# Designing a minibinder for an Oscillibacter DUF5348 protein

The binder covers a patch of strands and adjoining loops on its target, a DUF5348 domain-containing protein from Oscillibacter. This surface mixes nonpolar side chains with polar groups and backbone atoms available for hydrogen bonding.

Target sequence, possibly one domain of the protein: MREGILIPDMQSGRADIHFSSDDCYGGLHCGTTMDIWLNEQWVPTRIEMDSRGWFLVGVQIETLWGQRVRIRW

Starting minibinder, 86 residues: QERLERLKRLFDEYAREHGLDEVARNFRRIAEIVTSPKILLYVILSNLFEVSGGSRSFLRLLRELLRVVPDDSDVREVVEAYIRRA

The predicted pose of the binder on its target:
């Protein structure tokens, strides 16, 4: 799995993961699974989109963008 | 680096002024990890846009940012994109 930062993609309107300098996952889809780093542990989750925007299922976070995540790439 | 520090101060001051302490803490954490000014702006502006909803104070911040960033930078394009969305 590869670790990165959850970011918005301004061009596509999709979510993405920034890994390093110019290296990104390449656009997330609804249902894409990942782990989020919360309270000093990796918590499995899934990204989805609804009328209010992108969100992570089953986790309580106040801000989405900038969260530390890891994904099978 | 001097530009990055100006950006950090401006966002931190905006967040404090508007009671957005969690956004400010998140930005400071991310800034320790991400060194690209463009990616940092994408993250912080997206978070601020989601909580501010295109308010007049957010538009005022965006205009202040345009005065600080160089005319020929990728950072300017990001700020201008958010002004168009508001």
């Amino acid at each position: 799995m590869r670790e990165g930062i959850l970011i918005p993609d301004m061009q596509s309107g999709r979510a993405d993961i920034h890994f390093s300098s110019d290296d990104c996952y390449g656009g997330l889809h609804c249902g894409t699974t990942m782990d989020i780093w919360l309270n000093e542990q990796w918590v499995p989750t899934r990204i989805e989109m609804d009328s209010r925007g992108w969100f992570l299922v089953g986790v309580q976070i106040e801000t989405l963008w900038g969260q530390r995540v890891r994904i099978r790439w | 680096q001097e530009r990055l520090e100006r950006l950090k101060r401006l966002f931190d001051e905006y967040a404090r002024e508007h009671g957005l302490d969690e956004v400010a803490r998140n930005f400071r954490r991310i800034a320790e990890i991400v060194t690209s000014p463009k990616i940092l702006l994408y993250v912080i502006l997206s978070n601020l846009f989601e909580v501010s909803g295109g308010s007049r104070s957010f538009l005022r911040l965006l205009r202040e940012l345009l005065r600080v960033v160089p005319d020929d930078s990728d950072v300017r394009e990001v700020v201008e994109a958010y002004i168009r969305r508001a």

On the target, the strands supply Ile5, Ile7, Pro8, His18, Trp65 and Gly66, while the loops add Met10, Gln11, Glu62 and Thr63. The binder meets this patch with helices 2, 3 and 5. All structures and binding effects described here are computed, and none is measured.

Each trial is compared with the reference, the best design up to that point. Below, residues belong to the binder unless marked as the target's.

## Trial 1

What happens when Tyr42Ala in helix 3 is combined with Ser73Glu in helix 5?

Result: The pair is predicted to strengthen binding greatly and becomes the reference. Tyr42 lies against target Met10, whereas Ala42 meets target Pro8, and Ile33 loses its contact with target Ile5. Position 73 has no lasting contact in either form. The smaller side chain at 42 may let helix 3 settle more comfortably, although neither mutation is tested alone.

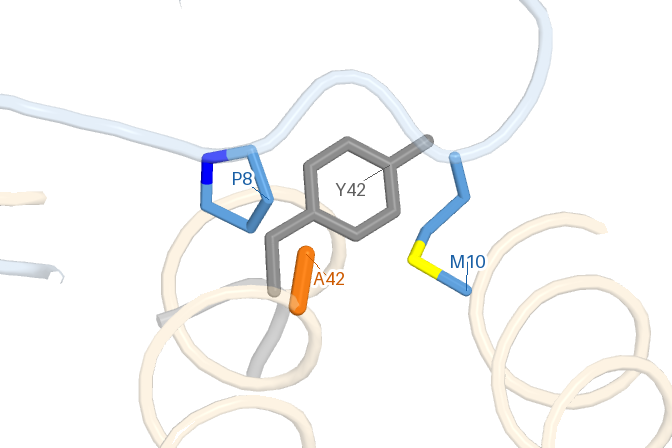
Tyr42Ala beside target Pro8 and Met10, with the old side chain in gray, the new one in orange and target residues in blue. These views use one predicted model apiece and draw its polar contacts as dashes; the text goes by what most predictions agree on, which may be fewer bonds.

## Trial 2

How does Asp74Gly in helix 5 affect the design?

Result: It is predicted to be neutral, and the reference stays. Neither residue holds a contact with the target, so removing the acidic side chain takes nothing directly from the interface.

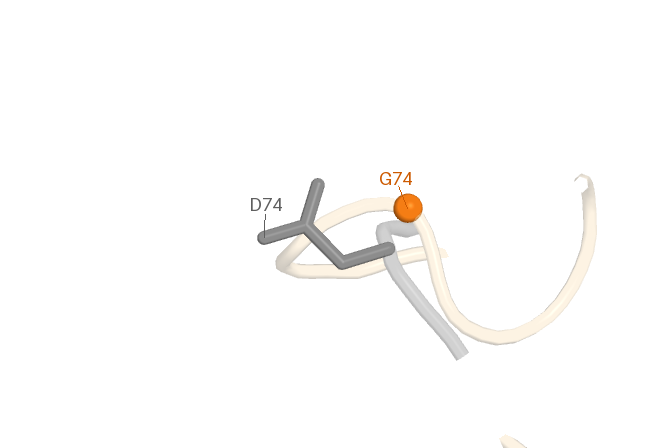
Asp74Gly, with no target residue near enough to show.

## Trial 3

What follows from making Asn26Gln and Ile30Glu together in helix 2?

Result: The design ranks far lower and is set aside. In the reference, Asn26 hydrogen-bonds to target Thr63 and the backbone of target Trp65, while Ile30 rests against target Gly66. The variant cannot be placed reliably on the target, so its contacts are unknown. A longer amide could misalign the hydrogen bonds, a partly buried glutamate could be costly, or both could apply.

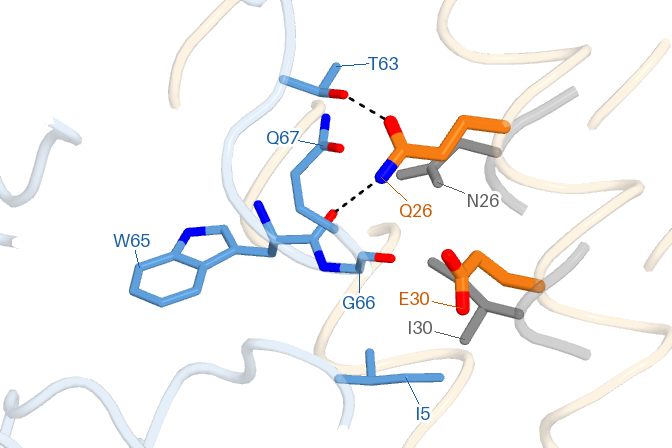
Asn26Gln and Ile30Glu near target Ile5, Thr63, Trp65, Gly66 and Gln67.

## Trial 4

What does Ile30Ala in helix 2 do on its own?

Result: It is expected to enhance affinity and is carried forward. Ala30 gives up the contact with target Gly66 and only grazes target Ile5, which Val34 stops touching. Meanwhile, Glu22 gains hydrogen bonds to the backbone of target Glu62 and to both backbone and side chain of target Thr63. Less bulk at 30 probably lets helix 2 adjust so that these bonds can form.

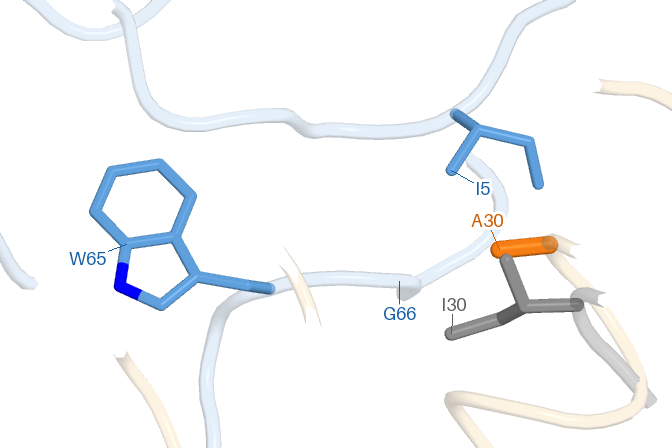
Ile30Ala with target Ile5, Trp65 and Gly66.

## Trial 5

How does the design respond to Asn47Tyr in helix 3?

Result: There is a large predicted loss, so Asn47 stays. The asparagine nestles against target Thr63 and Trp65 and hydrogen-bonds to the latter's backbone. No dependable bound arrangement emerges with tyrosine. Its ring is probably too large for this site and unable to reproduce the short amide's bond.

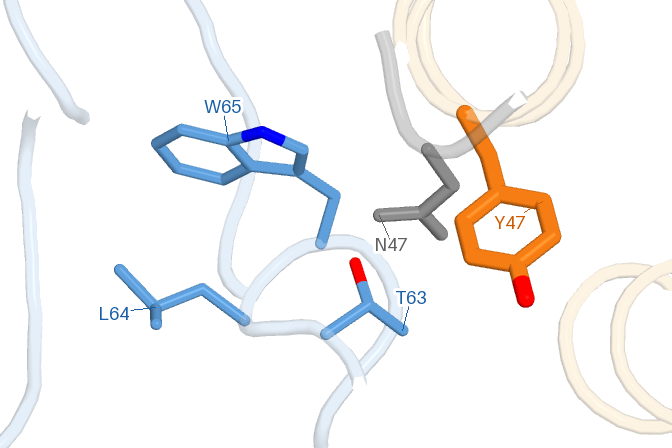
Asn47Tyr facing target Thr63, Leu64 and Trp65.

## Trial 6

What is the effect of Val34Thr, in the loop after helix 2?

Result: The design ranks about the same, and Val34 is retained. Both side chains touch target His18, as suits their similar branched shapes. Nearby, Ile39 trades its contact with target Ile7 for one with target His18, with no evident net effect.

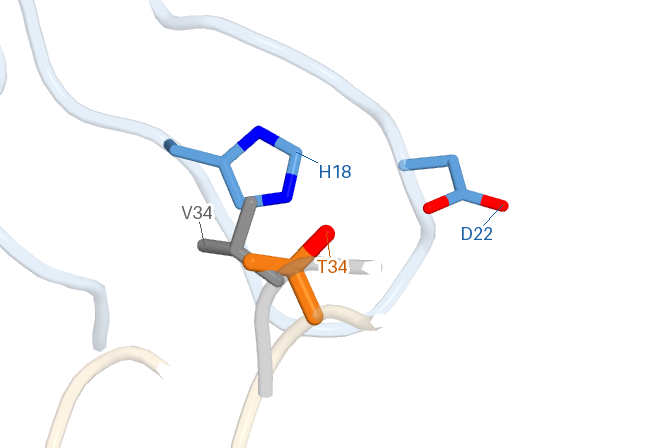
Val34Thr near target His18 and Asp22.

## Trial 7

Where does a design with Arg29Glu in helix 2 and Asn47Thr in helix 3 rank?

Result: It ranks far below the reference, and neither mutation is kept. Arg29 lies along target Ile5 and Arg68 and hydrogen-bonds to the backbone of target Gly66, while Asn47 bonds to the backbone of target Trp65. The variant's position on the target is uncertain. Glutamate cannot donate hydrogen bonds as arginine does, and threonine has less reach than asparagine, so either mutation could be responsible.

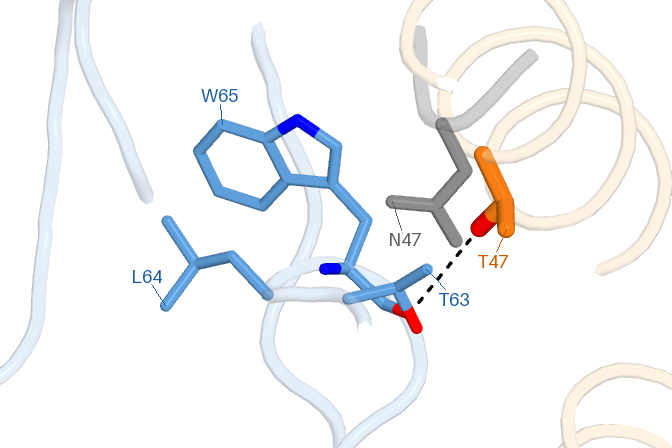
Asn47Thr with target Thr63, Leu64 and Trp65.

## Trial 8

What comes of pairing Ala81Met with Tyr82Phe in helix 5?

Result: The pair is predicted to be beneficial and joins the reference. Met81 reaches target Met10, which alanine does not, and Phe82 preserves the aromatic contact with that same residue. Together they plausibly give the target's methionine a more complete nonpolar cover, though their separate contributions are unknown.

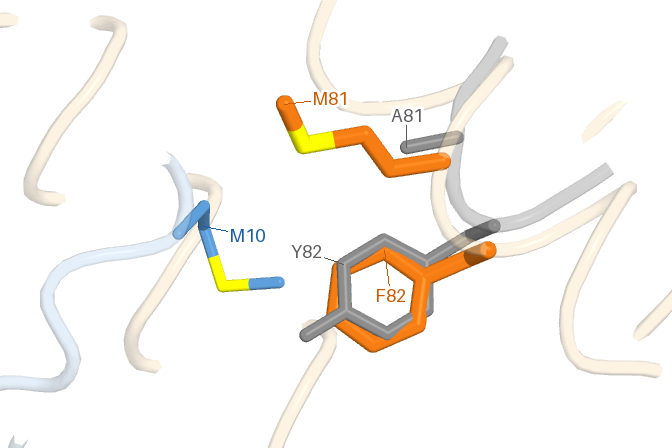
Ala81Met and Tyr82Phe around target Met10.

## Trial 9

How does Lys38Ala in helix 3 fare?

Result: It is predicted to weaken binding and is dropped. Lys38 brushes target Gln11, a contact that alanine lacks. Ala42 also leaves target Pro8, while Thr35 gains hydrogen bonds to target Ser21. The binder may shift to a less favorable position, and the new bonds evidently do not compensate.

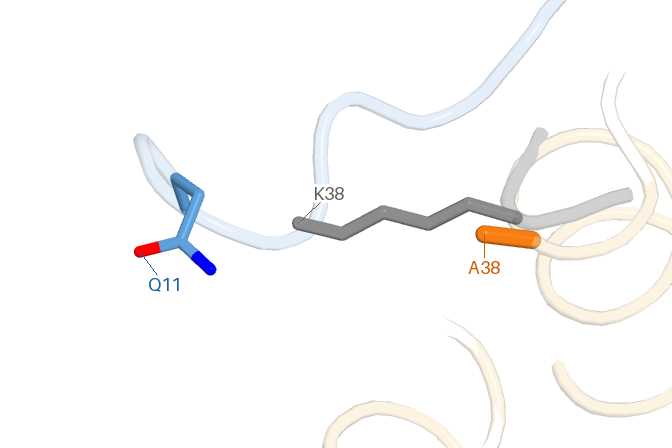
Lys38Ala beside target Gln11.

## Trial 10

What happens with Ala30Ile in helix 2 plus Lys38Gln in helix 3?

Result: The combination is expected to reduce affinity, so the reference stands. Ile30 regains target Gly66, but Glu22 loses its hydrogen bonds to target Glu62 and Thr63. This mirrors trial 4 and supports a link between a small residue at 30 and those bonds. Gln38 also lacks the light contact with target Gln11 and may share responsibility.

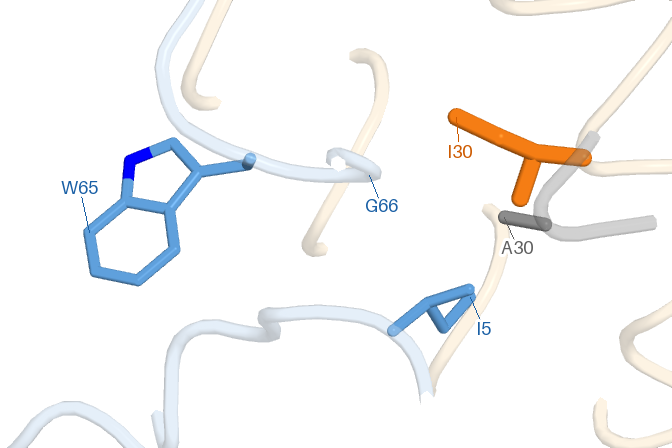
Ala30Ile with target Ile5, Trp65 and Gly66.

## Trial 11

What does the charge reversal Glu17Arg in helix 1 do?

Result: Predicted binding is essentially unchanged, and Glu17 remains. Neither side chain engages the target steadily, which probably explains why the sign of the charge matters little here.

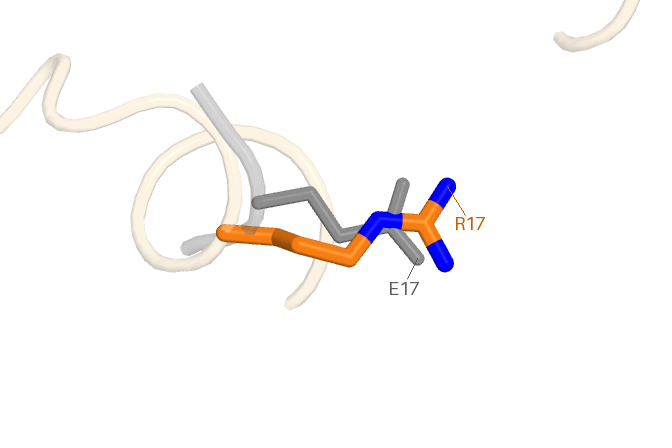
Glu17Arg, with no target residue within drawing distance.

## Trial 12

How does Leu48Ile in helix 3 compare with the reference?

Result: It ranks higher and is adopted. Position 48 makes no steady target contact before or after, but Glu22 now fits closely against target Thr63. Moving the side chain's branch point may alter how the binder's helices fit together, although the contacts do not establish a cause.

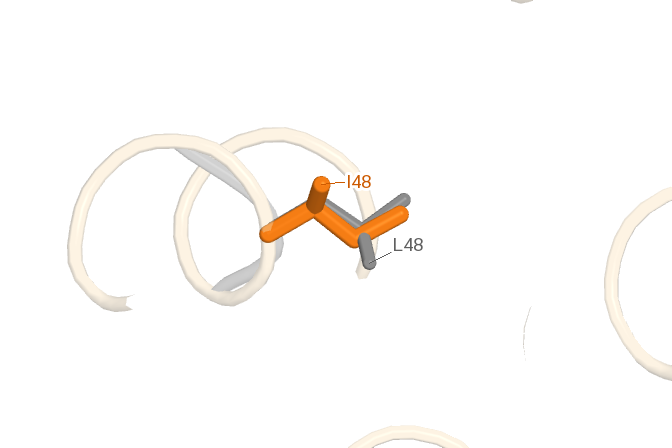
Leu48Ile, with no target residue close enough to appear.

## Trial 13

What is the outcome of Gly19Arg, in the loop after helix 1, together with Glu77Arg in helix 5?

Result: The pair is predicted to be neutral and is not carried forward. Position 19 stays clear of the target, and Arg77 lacks the glancing contact that Glu77 makes with target Gln11. That contact appears to contribute little.

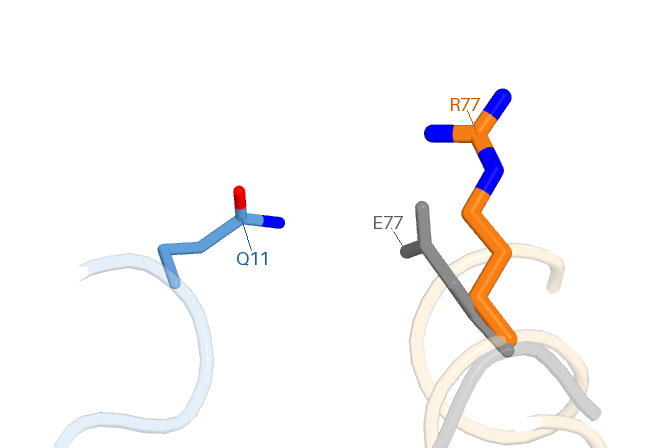
Glu77Arg near target Gln11.

## Trial 14

How do Glu50Ile in helix 3 and Met81Leu in helix 5 act together?

Result: They are predicted to be deleterious, and both are discarded. Glu50 hydrogen-bonds to target Trp65, whereas isoleucine cannot and merely skims target Glu62 and Trp65. Leu81 hardly reaches target Met10. Elsewhere, Val34 and Thr35 pick up target Ser21, but Glu22, Val34 and Val43 lose close contact with target Thr63, His18 and Ile7, respectively. The missing bond and the shorter reach at 81 may both matter.

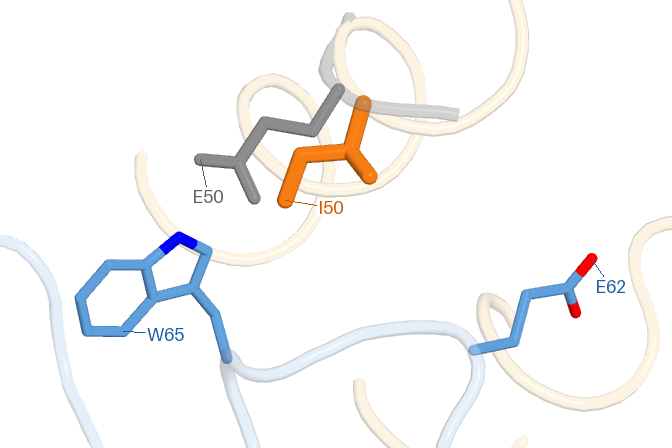
Glu50Ile beside target Glu62 and Trp65.

## Trial 15

What follows from Asn26Leu in helix 2 combined with Glu77Tyr in helix 5?

Result: The outcome is a predicted loss, leaving the reference in place. Leu26 touches target Thr63, Gly66 and Gln67 but cannot form asparagine's side-chain hydrogen bonds. Tyr77 leans against target Gln11, and Glu22 parts from target Glu62, losing its backbone bond there. The added contact seems not to repay the lost hydrogen bonds, though neither mutation is isolated.

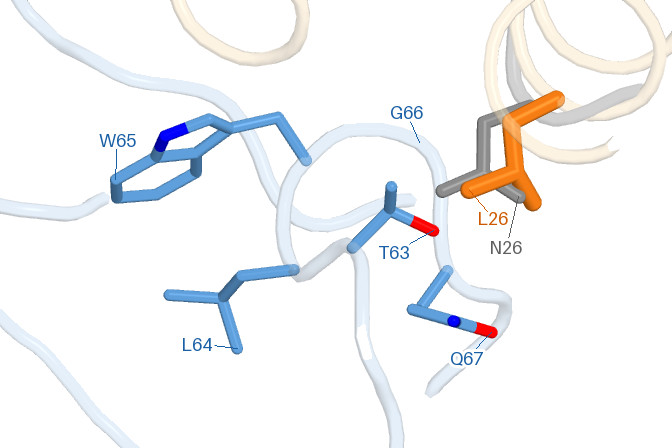
Asn26Leu along target Thr63 through Gln67.

## Trial 16

What is the effect of Arg3Leu in helix 1 with Ile33Ala in helix 2?

Result: The pair brings a predicted gain, and both mutations are kept. Position 3 has no steady target contact in either form. Ile33 sits against target Ile5 in the reference, while Ala33 only lightly touches target Ile5 and His18. Trimming bulk may ease the fit of helix 2, but the contacts do not clearly explain the gain, and Leu3 could contribute indirectly.

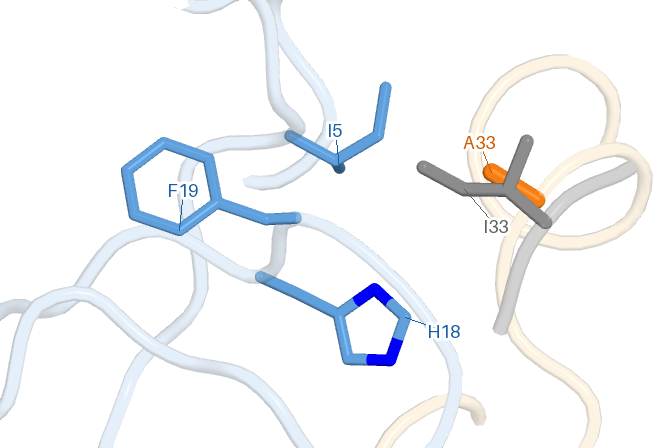
Ile33Ala near target Ile5, His18 and Phe19.

## Trial 17

How does the design fare with Arg29Leu in helix 2 and Asn47Thr in helix 3?

Result: These mutations are predicted to weaken binding greatly and are rejected. Leu29 loses arginine's contact with target Ile5 and its bond to the backbone of target Gly66. Thr47 still touches target Thr63 but neither contacts nor bonds to target Trp65. Glu22 also loses hydrogen bonds to target Glu62, Thr63 and Gln67. The polar network seems to unravel; as in trial 7, the effects at 29 and 47 cannot be separated.

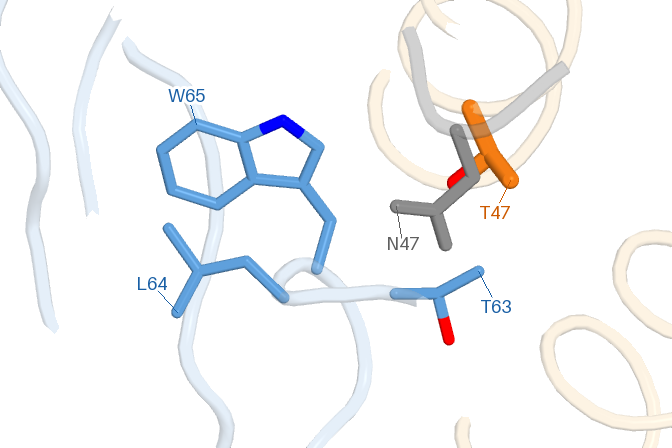
Asn47Thr opposite target Thr63, Leu64 and Trp65.

## The final design

The best design is the reference from trial 16, carrying Arg3Leu, Ile30Ala, Ile33Ala, Tyr42Ala, Leu48Ile, Ser73Glu, Ala81Met and Tyr82Phe. It ranks far higher than the starting binder, and its interface is predicted with confidence.

Final sequence: QELLERLKRLFDEYAREHGLDEVARNFRRAAEAVTSPKILLAVILSNIFEVSGGSRSFLRLLRELLRVVPDDEDVREVVEMFIRRA

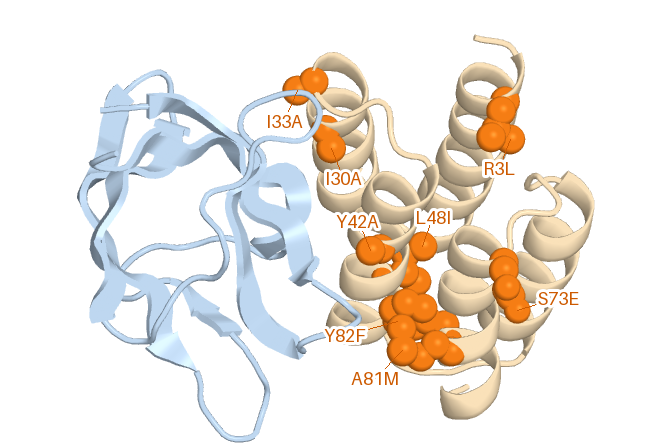
The final complex, with the target in pale blue, the binder in pale orange and side chains that differ from the start as orange spheres.

## What this target wants from a binder

The predictions favor polar side chains that can hydrogen-bond along the target's stretch from Glu62 to Gln67. Asn26 and Asn47 reach the backbone of target Trp65, Arg29 that of target Gly66, and Glu22 that of target Glu62 and Thr63, despite the like charge nearby. Glu50 adds a further bond to target Trp65.

Beside this network, the models favor nonpolar contact: Ile39 and Val43 on target Ile7, Val43 also on target Trp65, and a long Met81 with an aromatic Phe82 on target Met10. The small Ser46 flanks target Trp65, and either valine or threonine at 34 suits target His18. Alanine is preferred at 30, and alanines at 33 and 42 each belong to a favorable pair. Isoleucine is favored over leucine at 48, and lysine over alanine at 38.

The predictions argue against bulk or negative charge at 30 and, above all, against replacing the hydrogen-bonding side chains at 26, 29, 47 and 50. Every variant altering one of those ranks lower, although only Asn47 is tested alone.